# Antibody Fv variants against bacterial thioredoxin

Target, bacterial thioredoxin: MSSTPKGGTEEFIVHVTDASFDGVVTSDRPVLIDFWAPWCGPCRVIAPVLDELARELGDQVTIGKVNVDEHPGLAGRFGVQAIPQLIFFKDGTEKDRIVGAAPKREIVKRLDALRD

Starting Fv, numbered sequentially along each chain: VH: QVQLVESGGGVVRPGRSLRLSCAASGFTFSYHEMNWVRQAPGKGLEWVAYIEEEGMLTYYRDSVKGRFTISRDDSKNTLYLQMNSLRTEDTAVYYCAREEWGLDEDDRLYSVMDVWGLGTTVTVSS VL: DIVMTQSPLSLSVTPGEPASISCRSSQSLLDEFGINRLDWYLQKPGHSPQLLIYLASNRFSGVPDRFSGSGSGTEYTLKISRVEAEDVGVYYCMQSLQKPYTFGQGTKLEIK

Computed backbone of the complex, before any changes:
């Protein structure tokens, strides 16, 4: 069975590709995109925090991840030259970004500002 | 066991070159930023150089910039320091140090030099 | 470069008594999130340095609770509540806010 379990946790993170990116960020709810790579220490450290936030906030936000090794064109499009970068979208438009890793409470603060 | 072992130190005259190696084992080397730190005889610690995981970003202390080159070969789990145009003030024990990221109990992000090698001695004298 | 200044540079302590080491920086070590980017290292005689305290006050794994760090901004303190023979060595503060990373001069701790 390929269906997502009700209340499952590991599928709350959207794994974003070149093809899906515009569809994901075009949303009336806040969208956070994490630009990351497996070799990046701070990226690995904040990954569980993002998993937890995606689970806790559910449908109130979308949390997506772009692997910059797999999708360098997206990294280039947004001028991402250092990772992680956390870019916040609403209605398809970039509203905020954090260059580098950030504490959970700072990420939540930025998401809350976009939720009204 | 997590381990760093430096080699390549020696005695050389000013103006010559040496290449230091740091062999890493017991961890995924490609996941770590790496540093060289030195200590002149009877003196304190002095940071020398840094290299990020992919080898694309490097930093040097001013006194070695243009003379020293930090590099890495992830296929060999080895960090290098190429030291050209050596000066007597470069005489020191050279340590390699692994940088590690983590979160503390309050989800504050940190990066520290958590594992150090035993050091290799470089002596520059006429 | 951020200059790190330690005092005292040498300290002689009777076993079981407390010790205190100060570290001052030439500029604030608070990052954009209000986190103090100050670490403490211990170099025991004949050994390489080892991490002791990170982010001003967090003990690294395996570090005894008699070690504590405090401070913020430009002034930081390492305290040892009851000095033991194994605490002998040179203590260094280091700022990790920006490259180049810079150390204090070191404080040599000896047993009286």

Every structure and effect reported here was predicted computationally, not measured.

## Heavy W101V

Variant heavy W101V had far lower predicted affinity than the starting design, which remained the incumbent. In CDR-H3, Trp101 had rested against target Gly41 and Pro42. Valine may be too small to cover that helical surface, though no reliable pose emerged to show this.

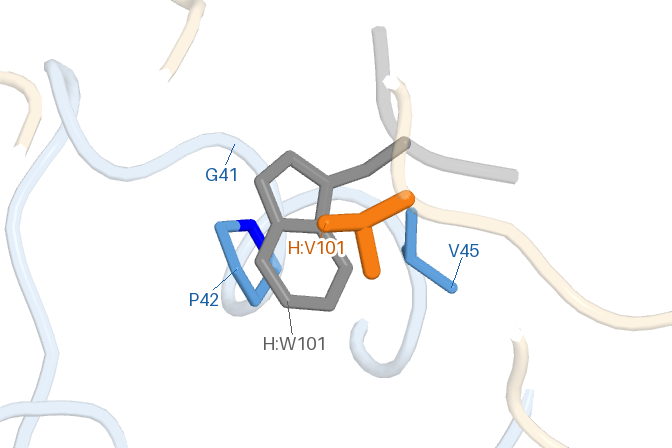
Heavy W101V beside target Gly41, Pro42 and Val45, with the old side chain gray, the new one orange and target residues blue. Throughout, dashed lines are the polar contacts of just the one model drawn; the text counts only contacts that most of the models share.

## Heavy E53P + G102N

Given heavy E53P + G102N, expected binding was essentially unaltered, and the incumbent stayed. In CDR-H2, Pro53 traded a hydrogen bond to the target's Gly41 backbone for contact with target Trp39. Heavy Glu54 lost its hydrogen bond to Trp39 but also escaped the like charge of target Asp69, so gains and losses may have cancelled. Heavy Asn102, like the glycine, only grazed target Val45.

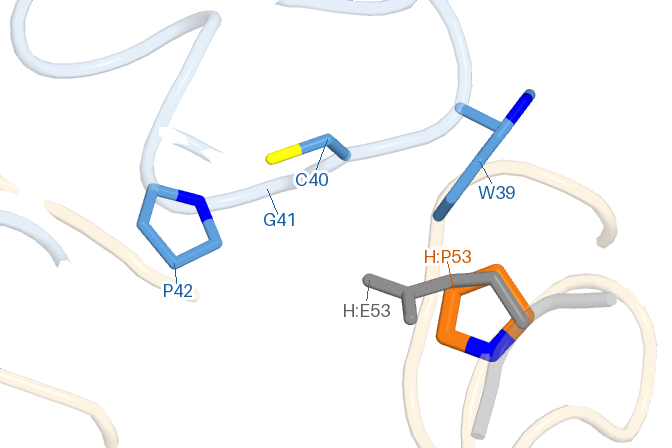
Heavy E53P with target Trp39 through Pro42.

## Heavy E53L + D107F

Heavy E53L + D107F was predicted to be strongly unfavorable and was dropped. Leucine cannot supply heavy Glu53's hydrogen bond to target Gly41, while heavy Asp107 had only brushed target Pro103 and Lys104. With no dependable pose, the cause remained unclear.

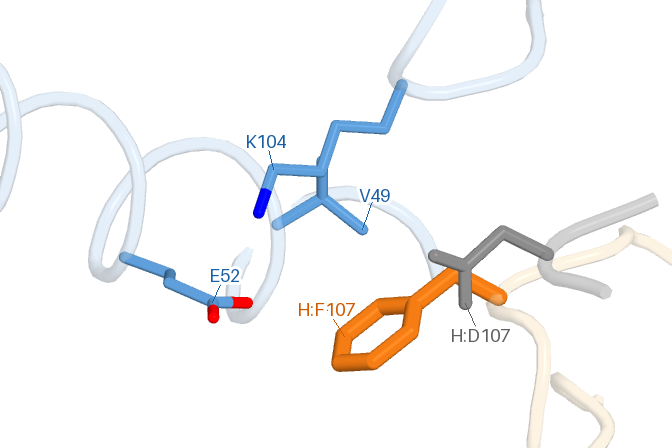
Heavy D107F with target Val49, Glu52 and Lys104.

## Heavy E54R

Variant heavy E54R had higher predicted affinity and became the incumbent. Glutamate had hydrogen-bonded to target Trp39 but sat near the negatively charged target Asp69. Arginine gave up that bond, still lay against Trp39 and formed a salt bridge with Asp69. Turning repulsion into attraction probably explained the gain.

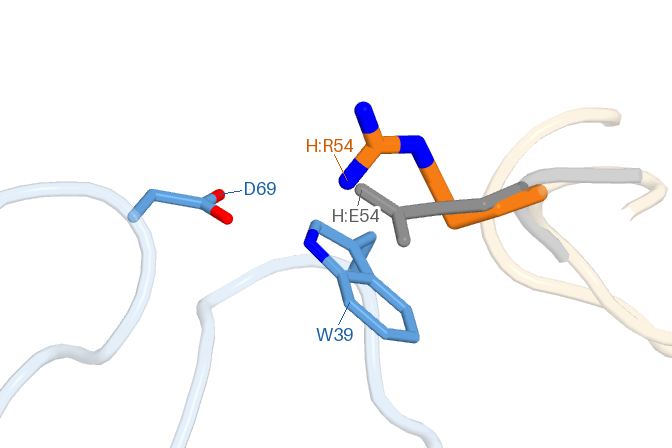
Heavy E54R with target Trp39 and Asp69.

## Heavy D106E + D107I

Given heavy D106E + D107I, the model expected diminished binding, so neither mutation was kept. In CDR-H3, position 106 lost a faint contact with target Arg105, while Ile107 settled against target Val49 and Lys104. Removing an acid near that lysine may have cost more than the new packing returned.

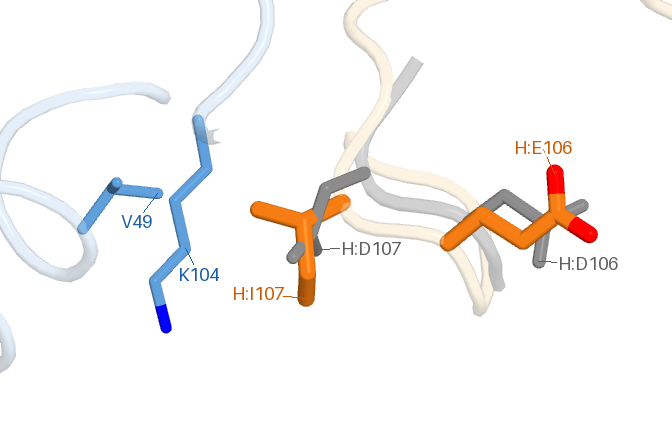
Heavy D106E + D107I with target Val49 and Lys104.

## Heavy Y31W + R108S

Heavy Y31W + R108S was favorable in the prediction, and both mutations joined the incumbent. In CDR-H1, Trp31 preserved tyrosine's contacts with target Trp39 and Arg44, including the backbone hydrogen bond to Arg44. Heavy Ser108 made no stable contact but removed a positive charge near target Arg105, to which light Phe33 gained a backbone hydrogen bond. Charge relief, the larger ring or both could have helped.

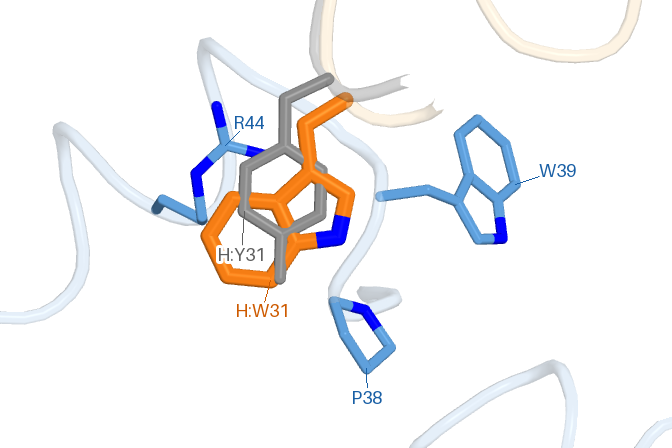
Heavy Y31W with target Pro38, Trp39 and Arg44.

## Heavy R54Y + L103M

Variant heavy R54Y + L103M had lower modelled affinity than the incumbent and was set aside. Heavy Tyr54 still met target Trp39 but lacked the salt bridge to Asp69. Heavy Met103 reached target Val49 as well as Val45, and contacts appeared elsewhere with target Pro38 and Lys104. The lost charge pair may have outweighed this extra packing.

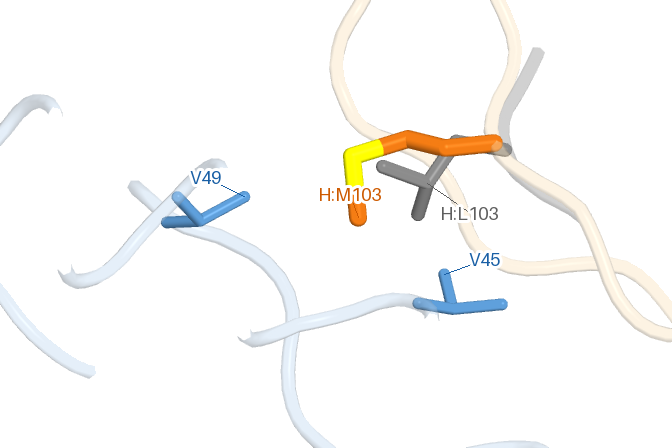
Heavy L103M with target Val45 and Val49.

## Heavy E53W + W101I

Given heavy E53W + W101I, expected binding was greatly diminished, and the incumbent held. Heavy Trp53 spread over target Trp39, Cys40 and Pro42 without the hydrogen bond to Gly41, while heavy Ile101 hardly reached Pro42. Heavy Trp31 and Arg54 both came off Trp39, and Trp31 lost its bond to target Arg44, suggesting a wider disturbance.

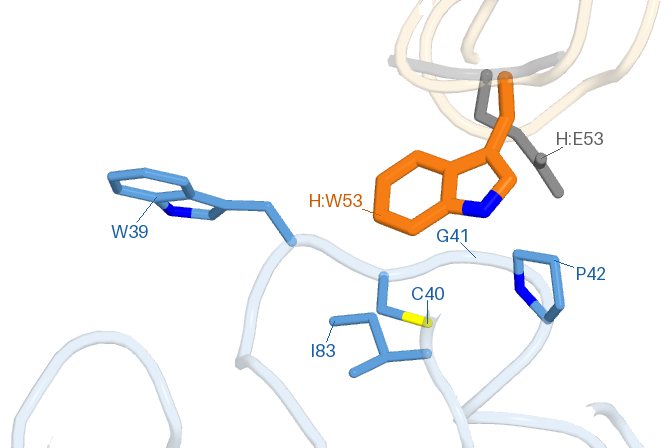
Heavy E53W with target Trp39 through Pro42 and Ile83, the old binder overlaid on the new pose.

## Heavy R54M + light F33I

Heavy R54M + light F33I was computed to be very unfavorable and was discarded. In CDR-L1, Phe33 had covered target Ala102, Pro103 and Glu106 and made a backbone hydrogen bond to Arg105; isoleucine held none of these. Heavy Met54 kept target Trp39 but lost the Asp69 salt bridge, and heavy Glu53 lost its bond to target Gly41. Both ends of the interface apparently suffered.

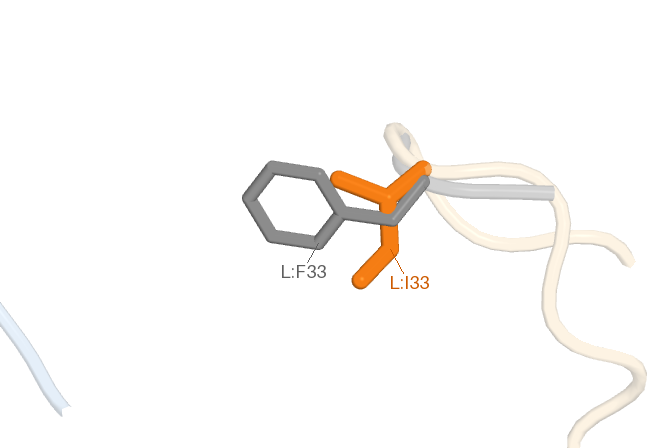
Light F33I, the old binder overlaid on the new pose, with no target residue near enough to draw.

## Heavy W101M

Variant heavy W101M had far lower predicted affinity, so tryptophan stayed. Methionine still contacted target Gly41 and Pro42, but heavy Trp31 and Glu53 no longer rested on target Trp39. Light Phe33 picked up target Ile98. The broad, rigid indole may help seat the neighboring loops in a way a flexible side chain cannot.

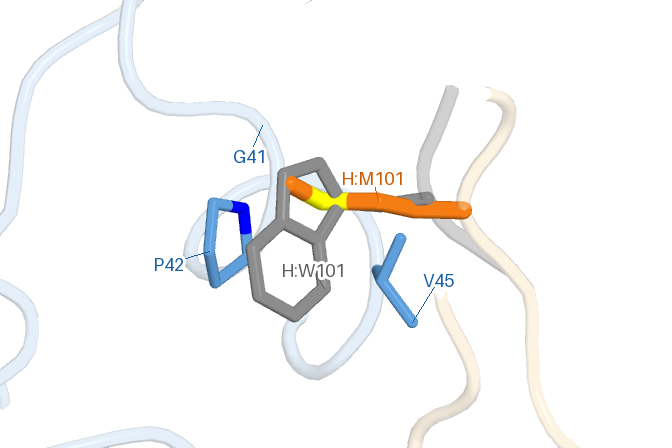
Heavy W101M with target Gly41, Pro42 and Val45.

## Heavy R54M + G102S

Given heavy R54M + G102S, the model expected sharply diminished binding, and the pair was dropped. Methionine again forfeited the salt bridge to target Asp69, and heavy Trp31 lost contact with target Trp39. Heavy Ser102 skimmed target Val45 just as glycine had, so the contacts did not reveal its share of the loss.

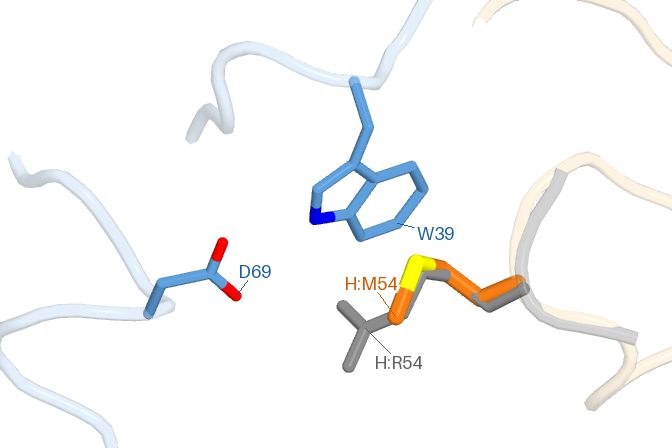
Heavy R54M with target Trp39 and Asp69.

## Heavy L109V + light F33Y

Heavy L109V + light F33Y was predicted to be favorable, and both mutations were carried forward. The smaller Val109 in CDR-H3 retained target Val45 and Ala101. Light Tyr33 kept phenylalanine's contacts with target Ala102, Pro103 and Glu106 and its backbone hydrogen bond to Arg105. These unchanged contacts did not explain the gain.

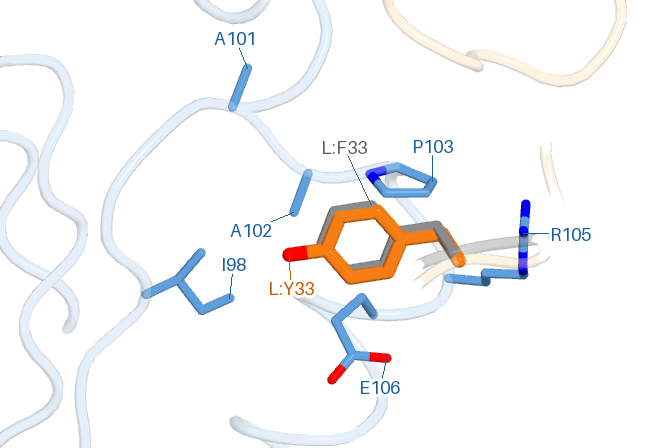
Light F33Y with target Ala102, Pro103, Arg105, Glu106 and neighbors.

## Heavy E33S + light Y33F

Variant heavy E33S + light Y33F had lower computed affinity than the new incumbent and was not kept. Neither residue at heavy 33 steadily touched the target, and light Phe33 matched tyrosine's contacts. Elsewhere, heavy Glu53 lost its packing against target Trp39, and heavy Asp107 gained target Val49. The result fitted a preference for tyrosine at light 33, but the heavy mutation could also have acted indirectly.

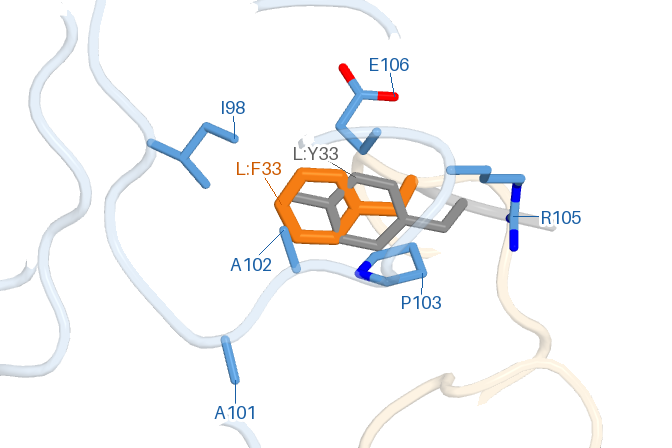
Light Y33F with target Ala102, Pro103, Arg105, Glu106 and neighbors.

## Heavy R54Y + L103V

Given heavy R54Y + L103V, expected binding was much diminished, leaving the incumbent in place. In this incumbent, heavy Arg54 lay against target Trp39 without the Asp69 salt bridge, and tyrosine did likewise. Heavy Val103 scarcely reached target Val45, which leucine had covered, so the shorter side chain plausibly contributed.

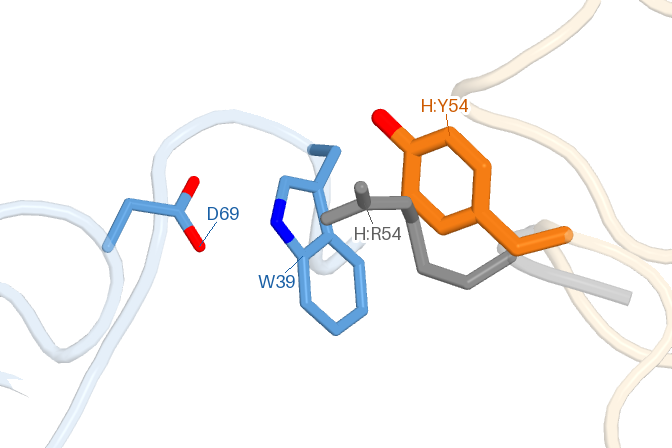
Heavy R54Y with target Trp39 and Asp69.

## Heavy W31D + S108E

Heavy W31D + S108E was modelled as unfavorable and was left behind. Heavy Asp31 formed a salt bridge and a backbone hydrogen bond with target Arg44, and heavy Glu108 paired with target Arg105. However, tryptophan's contacts with target Pro38 and Trp39 disappeared. Salt bridges carry a desolvation cost and may not have repaid the lost aromatic packing.

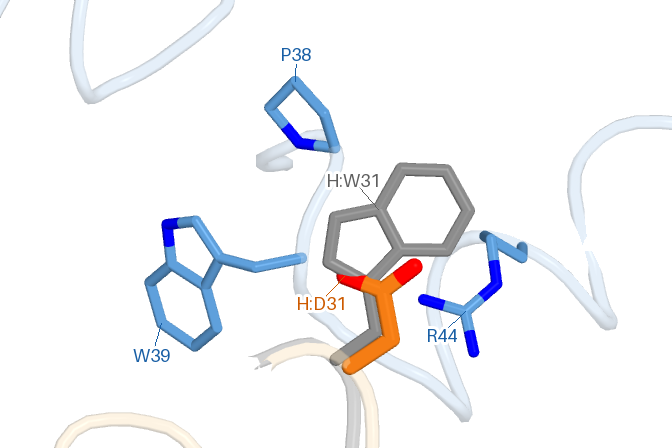
Heavy W31D with target Pro38, Trp39 and Arg44.

## Heavy R54M + W101Y

Variant heavy R54M + W101Y had lower predicted affinity and did not replace the incumbent. Heavy Met54 kept target Trp39, while heavy Tyr101 covered target Gly41 and Pro42 and added Val45, so the contacts offered no clear cause. The loss was milder than with valine, isoleucine or methionine at heavy 101, hinting that another aromatic ring partly substitutes, although the backgrounds differed.

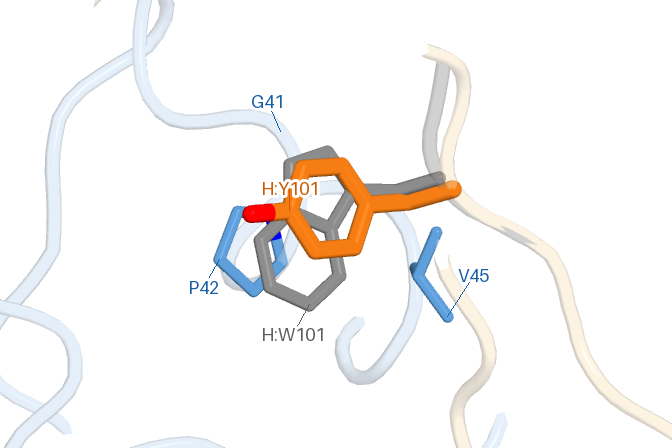
Heavy W101Y with target Gly41, Pro42 and Val45.

## Heavy Y31W + E54R + R108S + L109V + light F33Y

The best design carried these five mutations. Its interface was modelled with confidence, and its predicted binding was far better than the starting design's.

Final sequences: VH: QVQLVESGGGVVRPGRSLRLSCAASGFTFSWHEMNWVRQAPGKGLEWVAYIEERGMLTYYRDSVKGRFTISRDDSKNTLYLQMNSLRTEDTAVYYCAREEWGLDEDDSVYSVMDVWGLGTTVTVSS VL: DIVMTQSPLSLSVTPGEPASISCRSSQSLLDEYGINRLDWYLQKPGHSPQLLIYLASNRFSGVPDRFSGSGSGTEYTLKISRVEAEDVGVYYCMQSLQKPYTFGQGTKLEIK

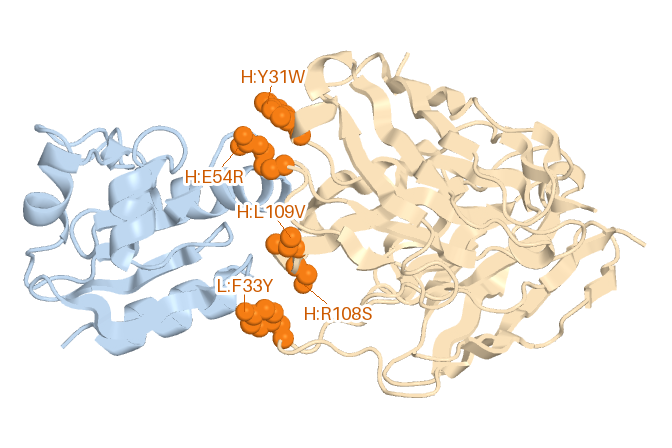
The final complex, with the target pale blue, the binder pale orange and side chains that differ from the start as orange spheres.

## What the predictions favored

The predictions favored aromatic rings on three target patches: tryptophan at heavy 101 over Gly41 and Pro42, tryptophan at heavy 31 over Pro38, Trp39 and Arg44, and tyrosine or phenylalanine at light 33 over Ala102, Pro103 and Glu106. Of these, only heavy 101 was tested alone. Aliphatic heavy Leu103 and Val109 covered target Val45.

Near target Trp39 and Asp69, arginine was preferred to glutamate at heavy 54, and every variant that replaced the arginine fared worse, always alongside another mutation. Heavy Glu53 bonded to the target's Gly41 backbone, although a variant with proline there was tolerated. The best design also had a small, neutral residue at heavy 108, near target Arg105.

The predictions argued against nonaromatic residues at heavy 101 and an acid facing target Asp69. Paired mutations also cautioned against bulky hydrophobes at heavy 53, shortening heavy 103 and trading aromatic packing for salt bridges.